Biochemist: The target is an Lrp/AsnC family transcriptional regulator from Cyanobacteriota.

Its sequence is: MGVVNLDAVDWQILSILQQEARISFKELGQRIGLTGTAIAERVRKLEDEGIIKGYTIKLNREKVGLPVMAFFKLRVNVEHCKQLRELAVSLPEIIETHRVAGSEYYILKAVLPSMQHLELLMEKFLQLGSVEVSIVLSTPVADKSIQKRI

The starting minibinder is: GEAQRRLYRTVKTILSIVRQAEPDIEEIVRRAESQPDNPLGRALVKAYAEFRVPFRELERAVDRRNPTQAQNNALEAKYVALLVQYKYFYESQ

Modelled complex:
């Protein structure tokens, strides 16, 4: 079975769960016009089919001591691409790694306790290629729900 | 020796990154100054003023090739506070 065909109710469930993952199936059913049992069945199907990949929490990074957020833009020599990926996996500071179009170009998202830590991290990547760092000043749109498109 | 040369390189890199954001921060600080009754704006203006003192001190120390860890720590504390206040003010707009 390839692409799962999501109906309007499935999209309503996904829209609400992306904002209120701990909502009860009873309350979710009340908002949508279904029983809690019908919601549970649909949610189970969405999970089983891999549409819902999991549930998580959002952290206030300032309050957990990680106030510095930055993007690392890396142009990595071809011979170092495997080393980059292994390094990024090993570093808890790196919370996203994206290989983007344009030969050997990576964008990494990091959360850090200090500018001194950021500099140390930058030096690790400089061993593999060129590094450009952009400090995140604000994130006015974050975690926006994915909605049904045309 | 080696420790001082590494500190010098580290501080130069940190200052380069701090300078990258300065025009964006100055623009928002001017907006905050135009809102004297906004407590988030006052907090940002205060954080910016407090940041500039250790920033200029560290810049002068780099020009003299003699930055200290204490000077770097002082900038660090004020710059992180500034980043937090920038975020709060900007996102309230």
């Amino acid at each position: 079975m390839g692409v799962v065909n999501l109906d309007a109710v499935d999209w309503q469930i996904l829209s609400i769960l992306q904002q209120e993952a701990r909502i009860s199936f009873k309350e979710l059913g009340q908002r949508i016009g279904l029983t809690g049992t019908a919601i549970a069945e649909r949610v189970r199907k969405l999970e089983d089919e891999g549409i819902i990949k999991g549930y998580t929490i959002k952290l206030n990074r300032e309050k957990v001591g990680l106030p510095v957020m930055a993007f690392f833009k890396l142009r990595v020599n071809v011979e170092h691409c495997k080393q980059l990926r292994e390094l990024a996996v090993s570093l808890p500071e790196i919370i996203e790694t994206h290989r983007v179009a344009g030969s050997e170009y990576y964008i990494l998202k990091a959360v850090l306790p200090s500018m001194q830590h950021l500099e140390l991290l930058m030096e690790k990547f400089l061993q593999l290629g060129s590094v450009e760092v952009s400090i995140v000043l604000s994130t006015p749109v974050a975690d926006k729900s994915i909605q049904k498109r045309i | 020796g080696e420790a001082q040369r590494r500190l010098y390189r580290t501080v130069k890199t940190i200052l380069s990154i701090v300078r990258q954001a300065e025009p964006d921060i100055e623009e928002i600080v001017r907006r905050a100054e135009s809102q004297p009754d906004n407590p988030l704006g006052r907090a940002l203006v205060k954080a910016y003023a407090e940041f500039r003192v250790p920033f200029r001190e560290l810049e002068r120390a780099v020009d003299r090739r003699n930055p200290t860890q204490a000077q770097n720590n002082a900038l660090e504390a004020k710059y992180v506070a500034l980043l937090v206040q920038y975020k709060y003010f900007y996102e309230s707009q």

Structural biologist: Every structure and binding outcome here is a computed prediction, and none is measured.

Biochemist: Hypothetically, would R6Q+L83M make this binder worse at binding the target or better?

Structural biologist: Worse, by prediction. In the starting binder, R6 forms a salt bridge with target E123, and L83 rests against target I135. The candidate has no reliable pose, so disruption of either contact is only a possible explanation.

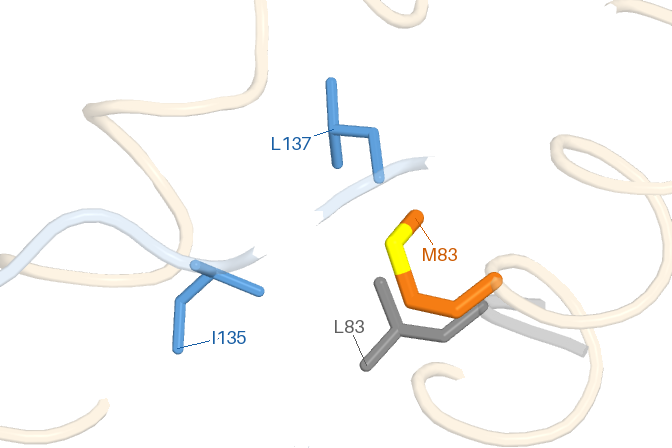
L83M near target I135 and L137, with the old side chain gray, the new one orange and target residues blue. Each close-up shows one of several predicted models, with close polar atoms joined by dashes; the discussion ignores those that don't recur across predictions.

Biochemist: What is the net effect on binding of giving the starting design E76F+K87L?

Structural biologist: A predicted net loss. Binder E76 hydrogen-bonds to the backbone of target M115 and Q116, while binder K87 pairs with target E62. The model cannot place this candidate confidently, but neither hydrophobic replacement could supply those polar interactions.

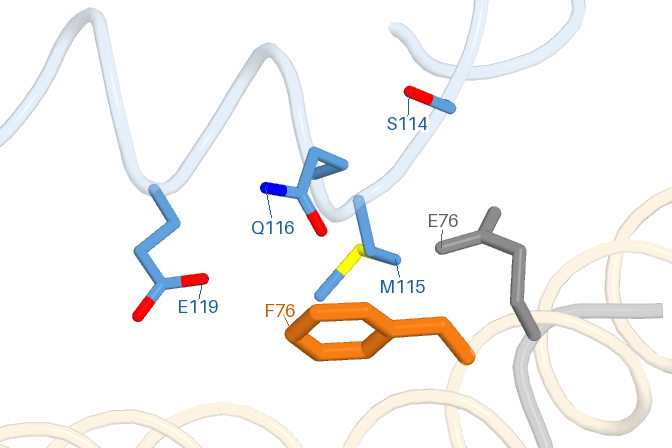
E76F beside target S114, M115, Q116 and E119.

Biochemist: In the computational model, does I17R+N73R tighten or loosen the complex?

Structural biologist: It loosens the modelled complex. Binder I17 lies against target M115 and I135, and binder N73 hydrogen-bonds to target Q116. Arginine at 17 would bring charge into a hydrophobic patch, a plausible cost, though the new pose is too uncertain to tell.

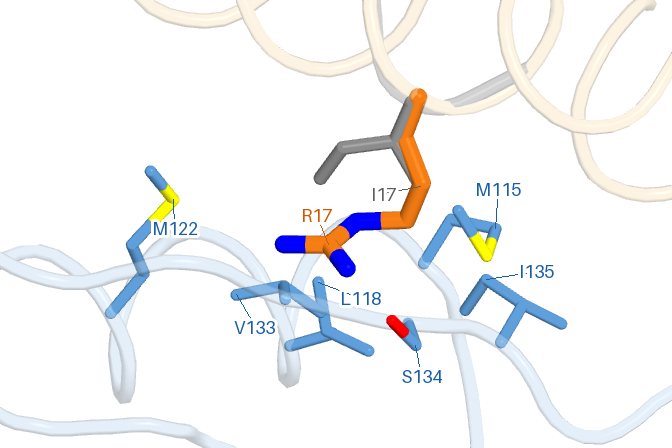
I17R laid onto the earlier design's pose, near target M115, L118, M122 and I135.

Biochemist: Is Q69T+E76D worse at binding than the starting design?

Structural biologist: No, it's predicted to be better, and both substitutions carry forward. Binder position 69 loses its hydrogen bond to target Q116. However, D76 keeps glutamate's bonds to the backbone of target M115 and Q116 and adds one to the Q116 side chain. Those residues begin a helix, where exposed backbone amides welcome a carboxylate, and the shorter aspartate may fit there better.

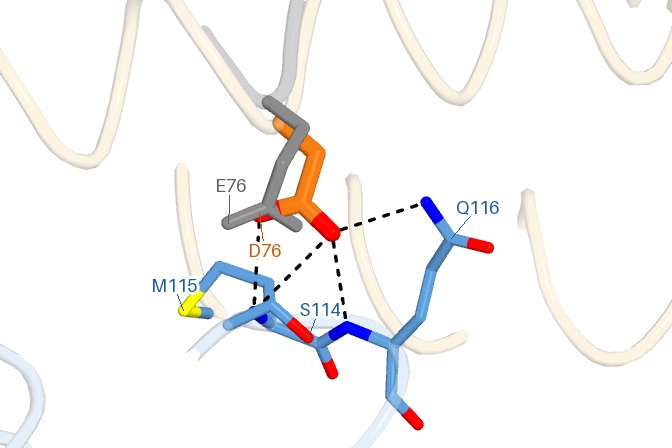
E76D beside target S114, M115 and Q116.

Biochemist: Would adding I25M+D76N be expected to make binding worse or better?

Structural biologist: Worse, in the model. Binder N76 still touches target M115 and Q116, but without aspartate's hydrogen bonds, which suggests that charge matters as well as size. Binder M25 also only grazes target L137, where isoleucine sits against it.

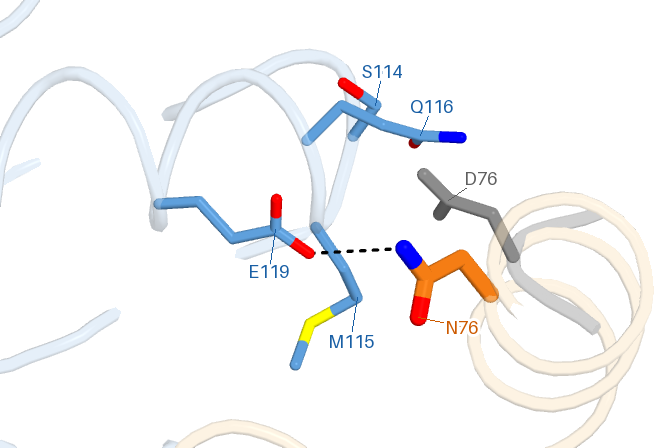
D76N beside target S114, M115, Q116 and E119.

Biochemist: What is the net effect of T69Q+N72L on the best design so far?

Structural biologist: A large predicted gain in binding, and both are kept. Binder Q69 regains the hydrogen bond to target Q116 that threonine lacks. Binder L72 leans on Q116 as asparagine does, perhaps at a lower cost of shedding water. Either could account for the gain.

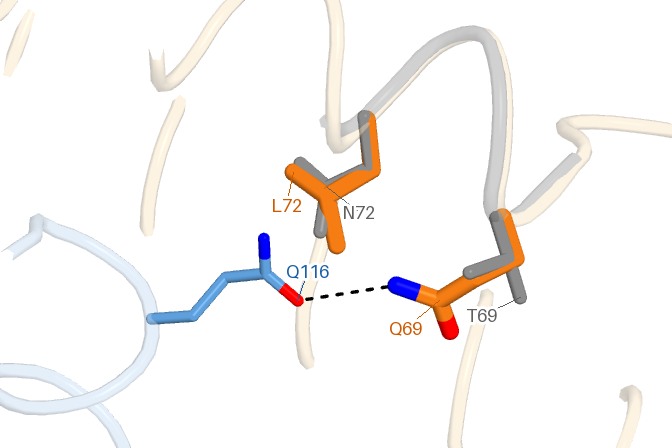
T69Q+N72L around target Q116.

Biochemist: Does D76M+K87E tighten or loosen the modelled complex?

Structural biologist: It loosens it greatly in the prediction, and no dependable pose emerges. Methionine cannot reproduce binder D76's hydrogen bonds, and glutamate at 87 would turn a salt bridge with target E62 into a meeting of like charges. Both may hurt.

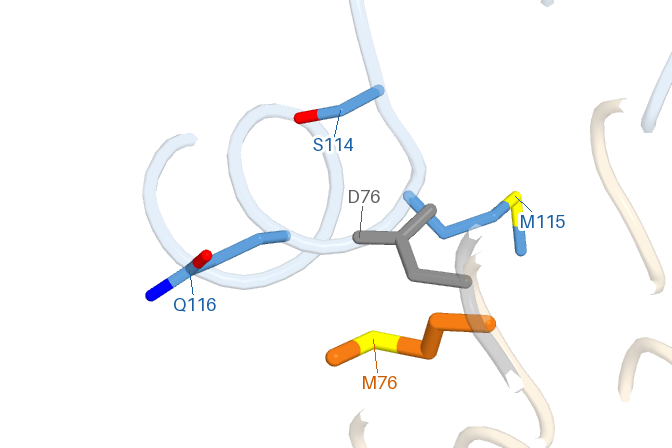
D76M beside target S114, M115 and Q116.

Biochemist: Is I14Q+Y86F worse at binding than the best design so far?

Structural biologist: Yes, far worse by prediction. Binder I14 contacts target M115, Q116 and E119, whereas glutamine reaches only M115. Binder F86 retains tyrosine's contact with target L137, so lost hydrophobic packing at 14 seems the likelier cause.

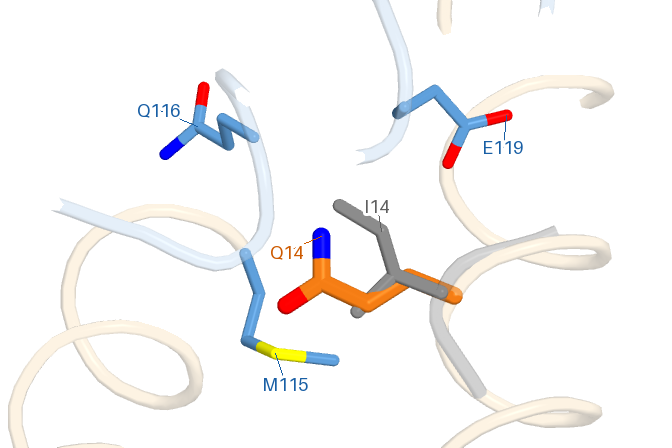
I14Q near target M115, Q116 and E119.

Biochemist: Hypothetically, would T10Y+V84M make the binder worse or better?

Structural biologist: Much worse, as computed. Binder position 10 extends its reach from target E119 to L120 and E123 as well, and position 84 adds target P67 to its contact with E62. These added contacts don't explain the loss.

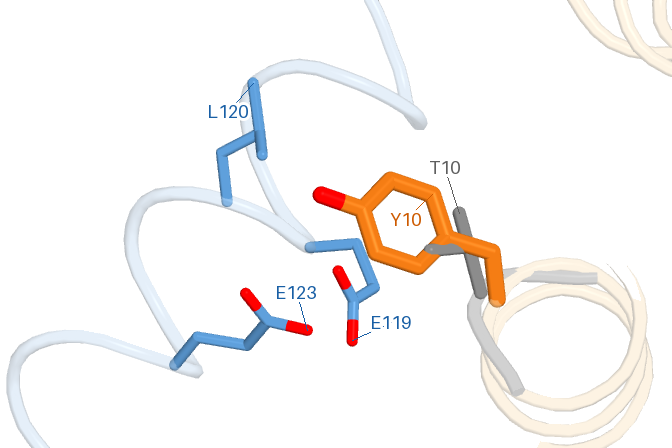
T10Y near target E119, L120 and E123.

Biochemist: What is the net effect on binding of I17L+Q20L?

Structural biologist: Essentially none is predicted, so neither is kept. Leucine at binder position 17 retains target M115 but loses I135, as does binder L83. Position 20 gives up only a faint contact with target V133. Staying hydrophobic at 17 may be enough.

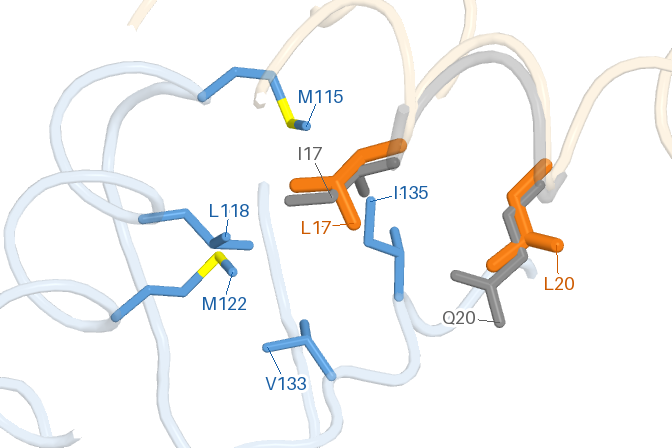
I17L+Q20L near target M115, V133 and I135.

Biochemist: In the model, does K87G+Y88H tighten or loosen the complex?

Structural biologist: Neither; predicted binding is about the same, and the best design so far stands. Glycine removes binder K87's salt bridge with target E62, but also its proximity to the positive target R61. Binder position 88 goes from brushing E62 to hydrogen-bonding with it, so the effects may cancel.

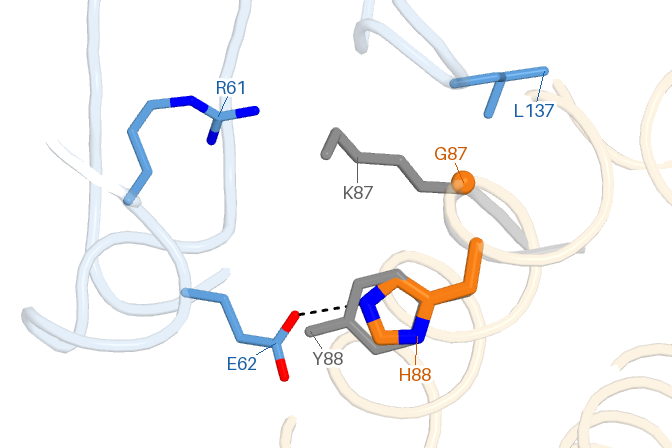
K87G+Y88H near target R61, E62 and L137.

Biochemist: Is V80Y+Y86M worse at binding than the best design so far?

Structural biologist: Yes, it's predicted to be far worse. Binder Y80 keeps valine's contact with target P67, reaches G65 and bonds to the E62 backbone. Yet binder L83 loses target I135, and M86 scarcely reaches tyrosine's partner, target L137. The bulky ring at 80 may shift how the helix sits.

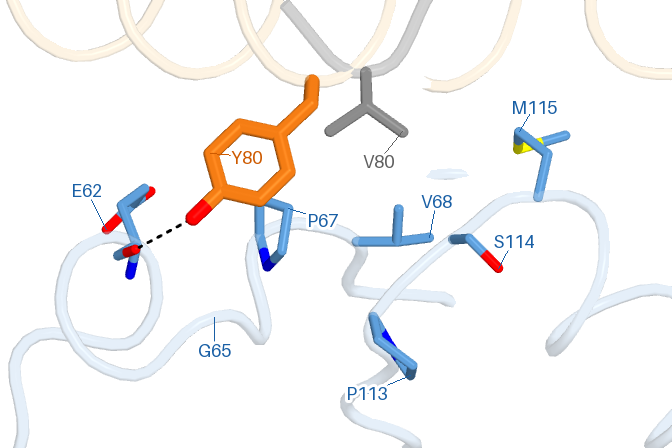
V80Y near target E62, G65, P67 and V68.

Biochemist: Would Q20V+D76T be expected to make binding worse or better?

Structural biologist: Far worse, in the prediction. Binder T76 hydrogen-bonds to target Q116 but lacks aspartate's bonds to the backbone, and binder Q69 and L72 both lose Q116. Position 20 sheds only its glancing contact with target V133, which points toward 76 as the cause.

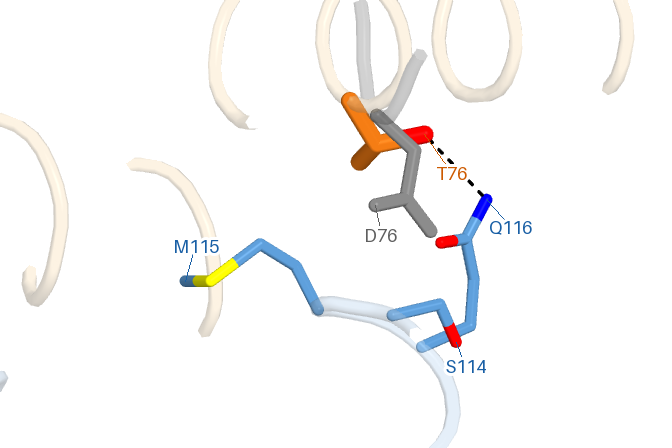
D76T beside target S114, M115 and Q116.

Biochemist: What is the net effect on binding of D76Q+Y86E?

Structural biologist: A large predicted loss. Binder Q76 keeps the backbone hydrogen bonds but loses target S114 and the bond to the Q116 side chain. Binder E86 hardly meets the hydrophobic target L137 that tyrosine covers. A longer, neutral residue at 76 and a charge at 86 could both contribute.

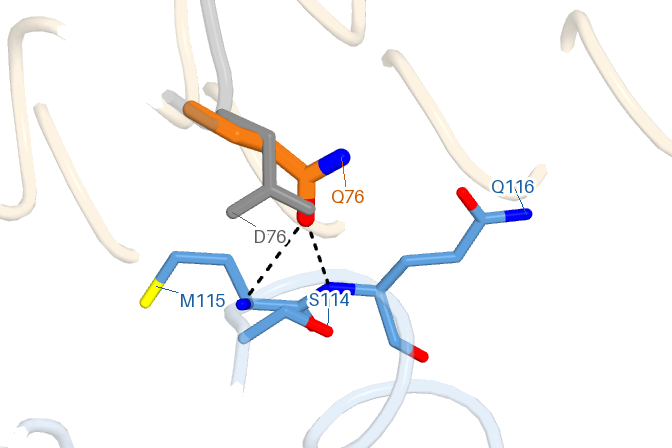
D76Q beside target S114, M115 and Q116.

Biochemist: Does D76E+E91D tighten or loosen the computed complex?

Structural biologist: It loosens the modelled complex sharply. Binder E76 holds the target backbone but loses the bond to the Q116 side chain. The shorter binder D91 loses its bond to the backbone of target T139 and only skims S138. Binder K87's salt bridge also disappears. Both charges are preserved, so side-chain length appears to matter.

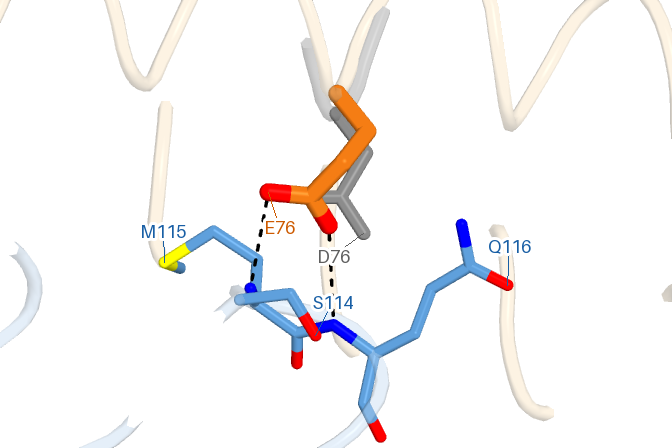
D76E beside target S114, M115 and Q116.

Biochemist: Is Y86V+K87G worse at binding than the best design so far?

Structural biologist: No, they're comparable in the model, and the pair is not kept. Binder V86 contacts target L137 as tyrosine does. Removing binder K87 again gives up attraction to target E62 along with likely repulsion from R61, which may balance out.

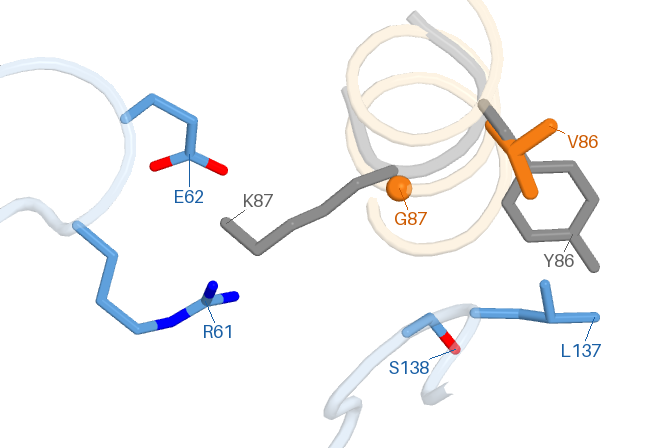
Y86V+K87G near target R61, E62, L137 and S138.

Biochemist: Hypothetically, would Y86V+Y90A make binding worse or better?

Structural biologist: Better, by prediction, and this becomes the best design so far. Binder V86 maintains the contact with target L137, while A90 largely gives up tyrosine's contact with target S138. The contacts don't explain the gain, and neither substitution appears alone.

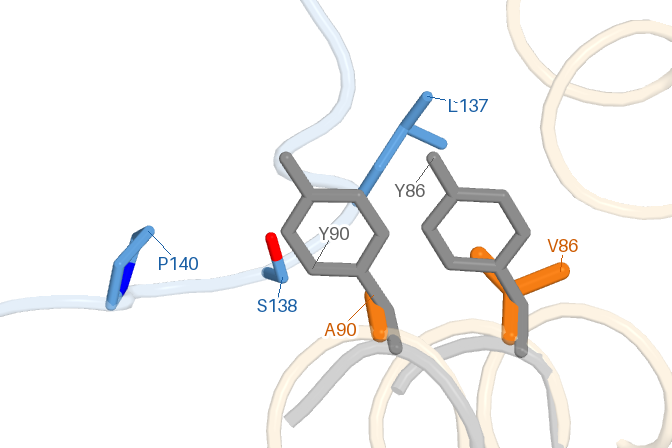
Y86V+Y90A near target L137, S138 and P140.

Biochemist: What is the net effect of adding D76Q+V84K to that design?

Structural biologist: A large loss in predicted binding. Binder Q76 keeps hydrogen bonds to target M115 and Q116 but leaves S114, and binder N73 loses its bond to Q116. Binder K84 touches target E62 as valine does, without forming a salt bridge. Losing the compact carboxylate at 76 is again a plausible cause.

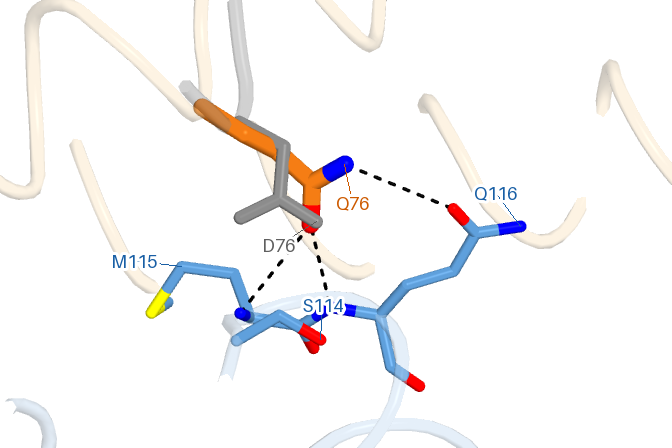
D76Q near target S114, M115 and Q116.

Biochemist: Which candidate ranks best overall?

Structural biologist: The one carrying N72L+E76D+Y86V+Y90A relative to the start. It is predicted to bind far better than the starting design, with a confidently modelled interface.

Its sequence is: GEAQRRLYRTVKTILSIVRQAEPDIEEIVRRAESQPDNPLGRALVKAYAEFRVPFRELERAVDRRNPTQAQLNALDAKYVALLVQVKYFAESQ

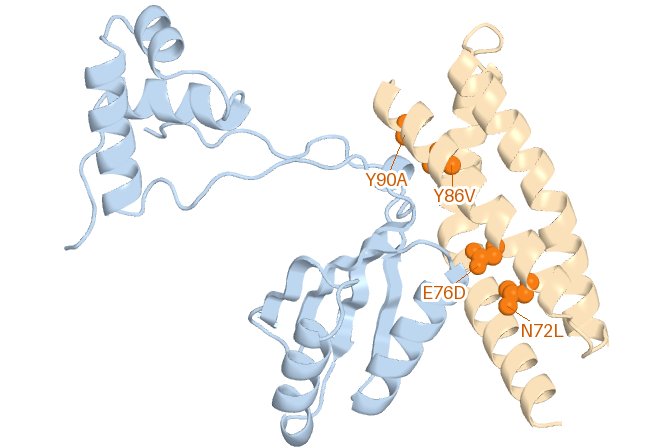
The final complex, with the target pale blue, the binder pale orange and side chains that differ from the start as orange spheres.

Biochemist: What does this target want from a binder?

Structural biologist: The predictions favor an interface built around target M115 and Q116 by the binder's first and third helices. Aspartate is preferred at binder position 76, where it bonds to their backbone and to the Q116 side chain. Every candidate replacing it fares worse, although each carries a second substitution. Around target Q116, the binder's Q69 and N73 supply amide hydrogen bonds, and L72 supplies nonpolar packing.

They also favor hydrophobic side chains, with binder I14, I17 and Y79 on target M115, binder V80 on target P67, binder L83 on target I135, and binder I25 and V86 on target L137. Leucine seems tolerated at 17. At the edges, binder R6 pairs with target E119 and E123, and binder E91 is long enough to reach the backbone of target T139. The binder appears to need neither lysine at 87 nor aromatic rings at 86 and 90.

With the same caution about paired substitutions, the predictions argue against polar or charged residues at binder positions 14 and 17, a negative charge at 86, bulky rings at 10 and 80, and a longer or neutral side chain at 76.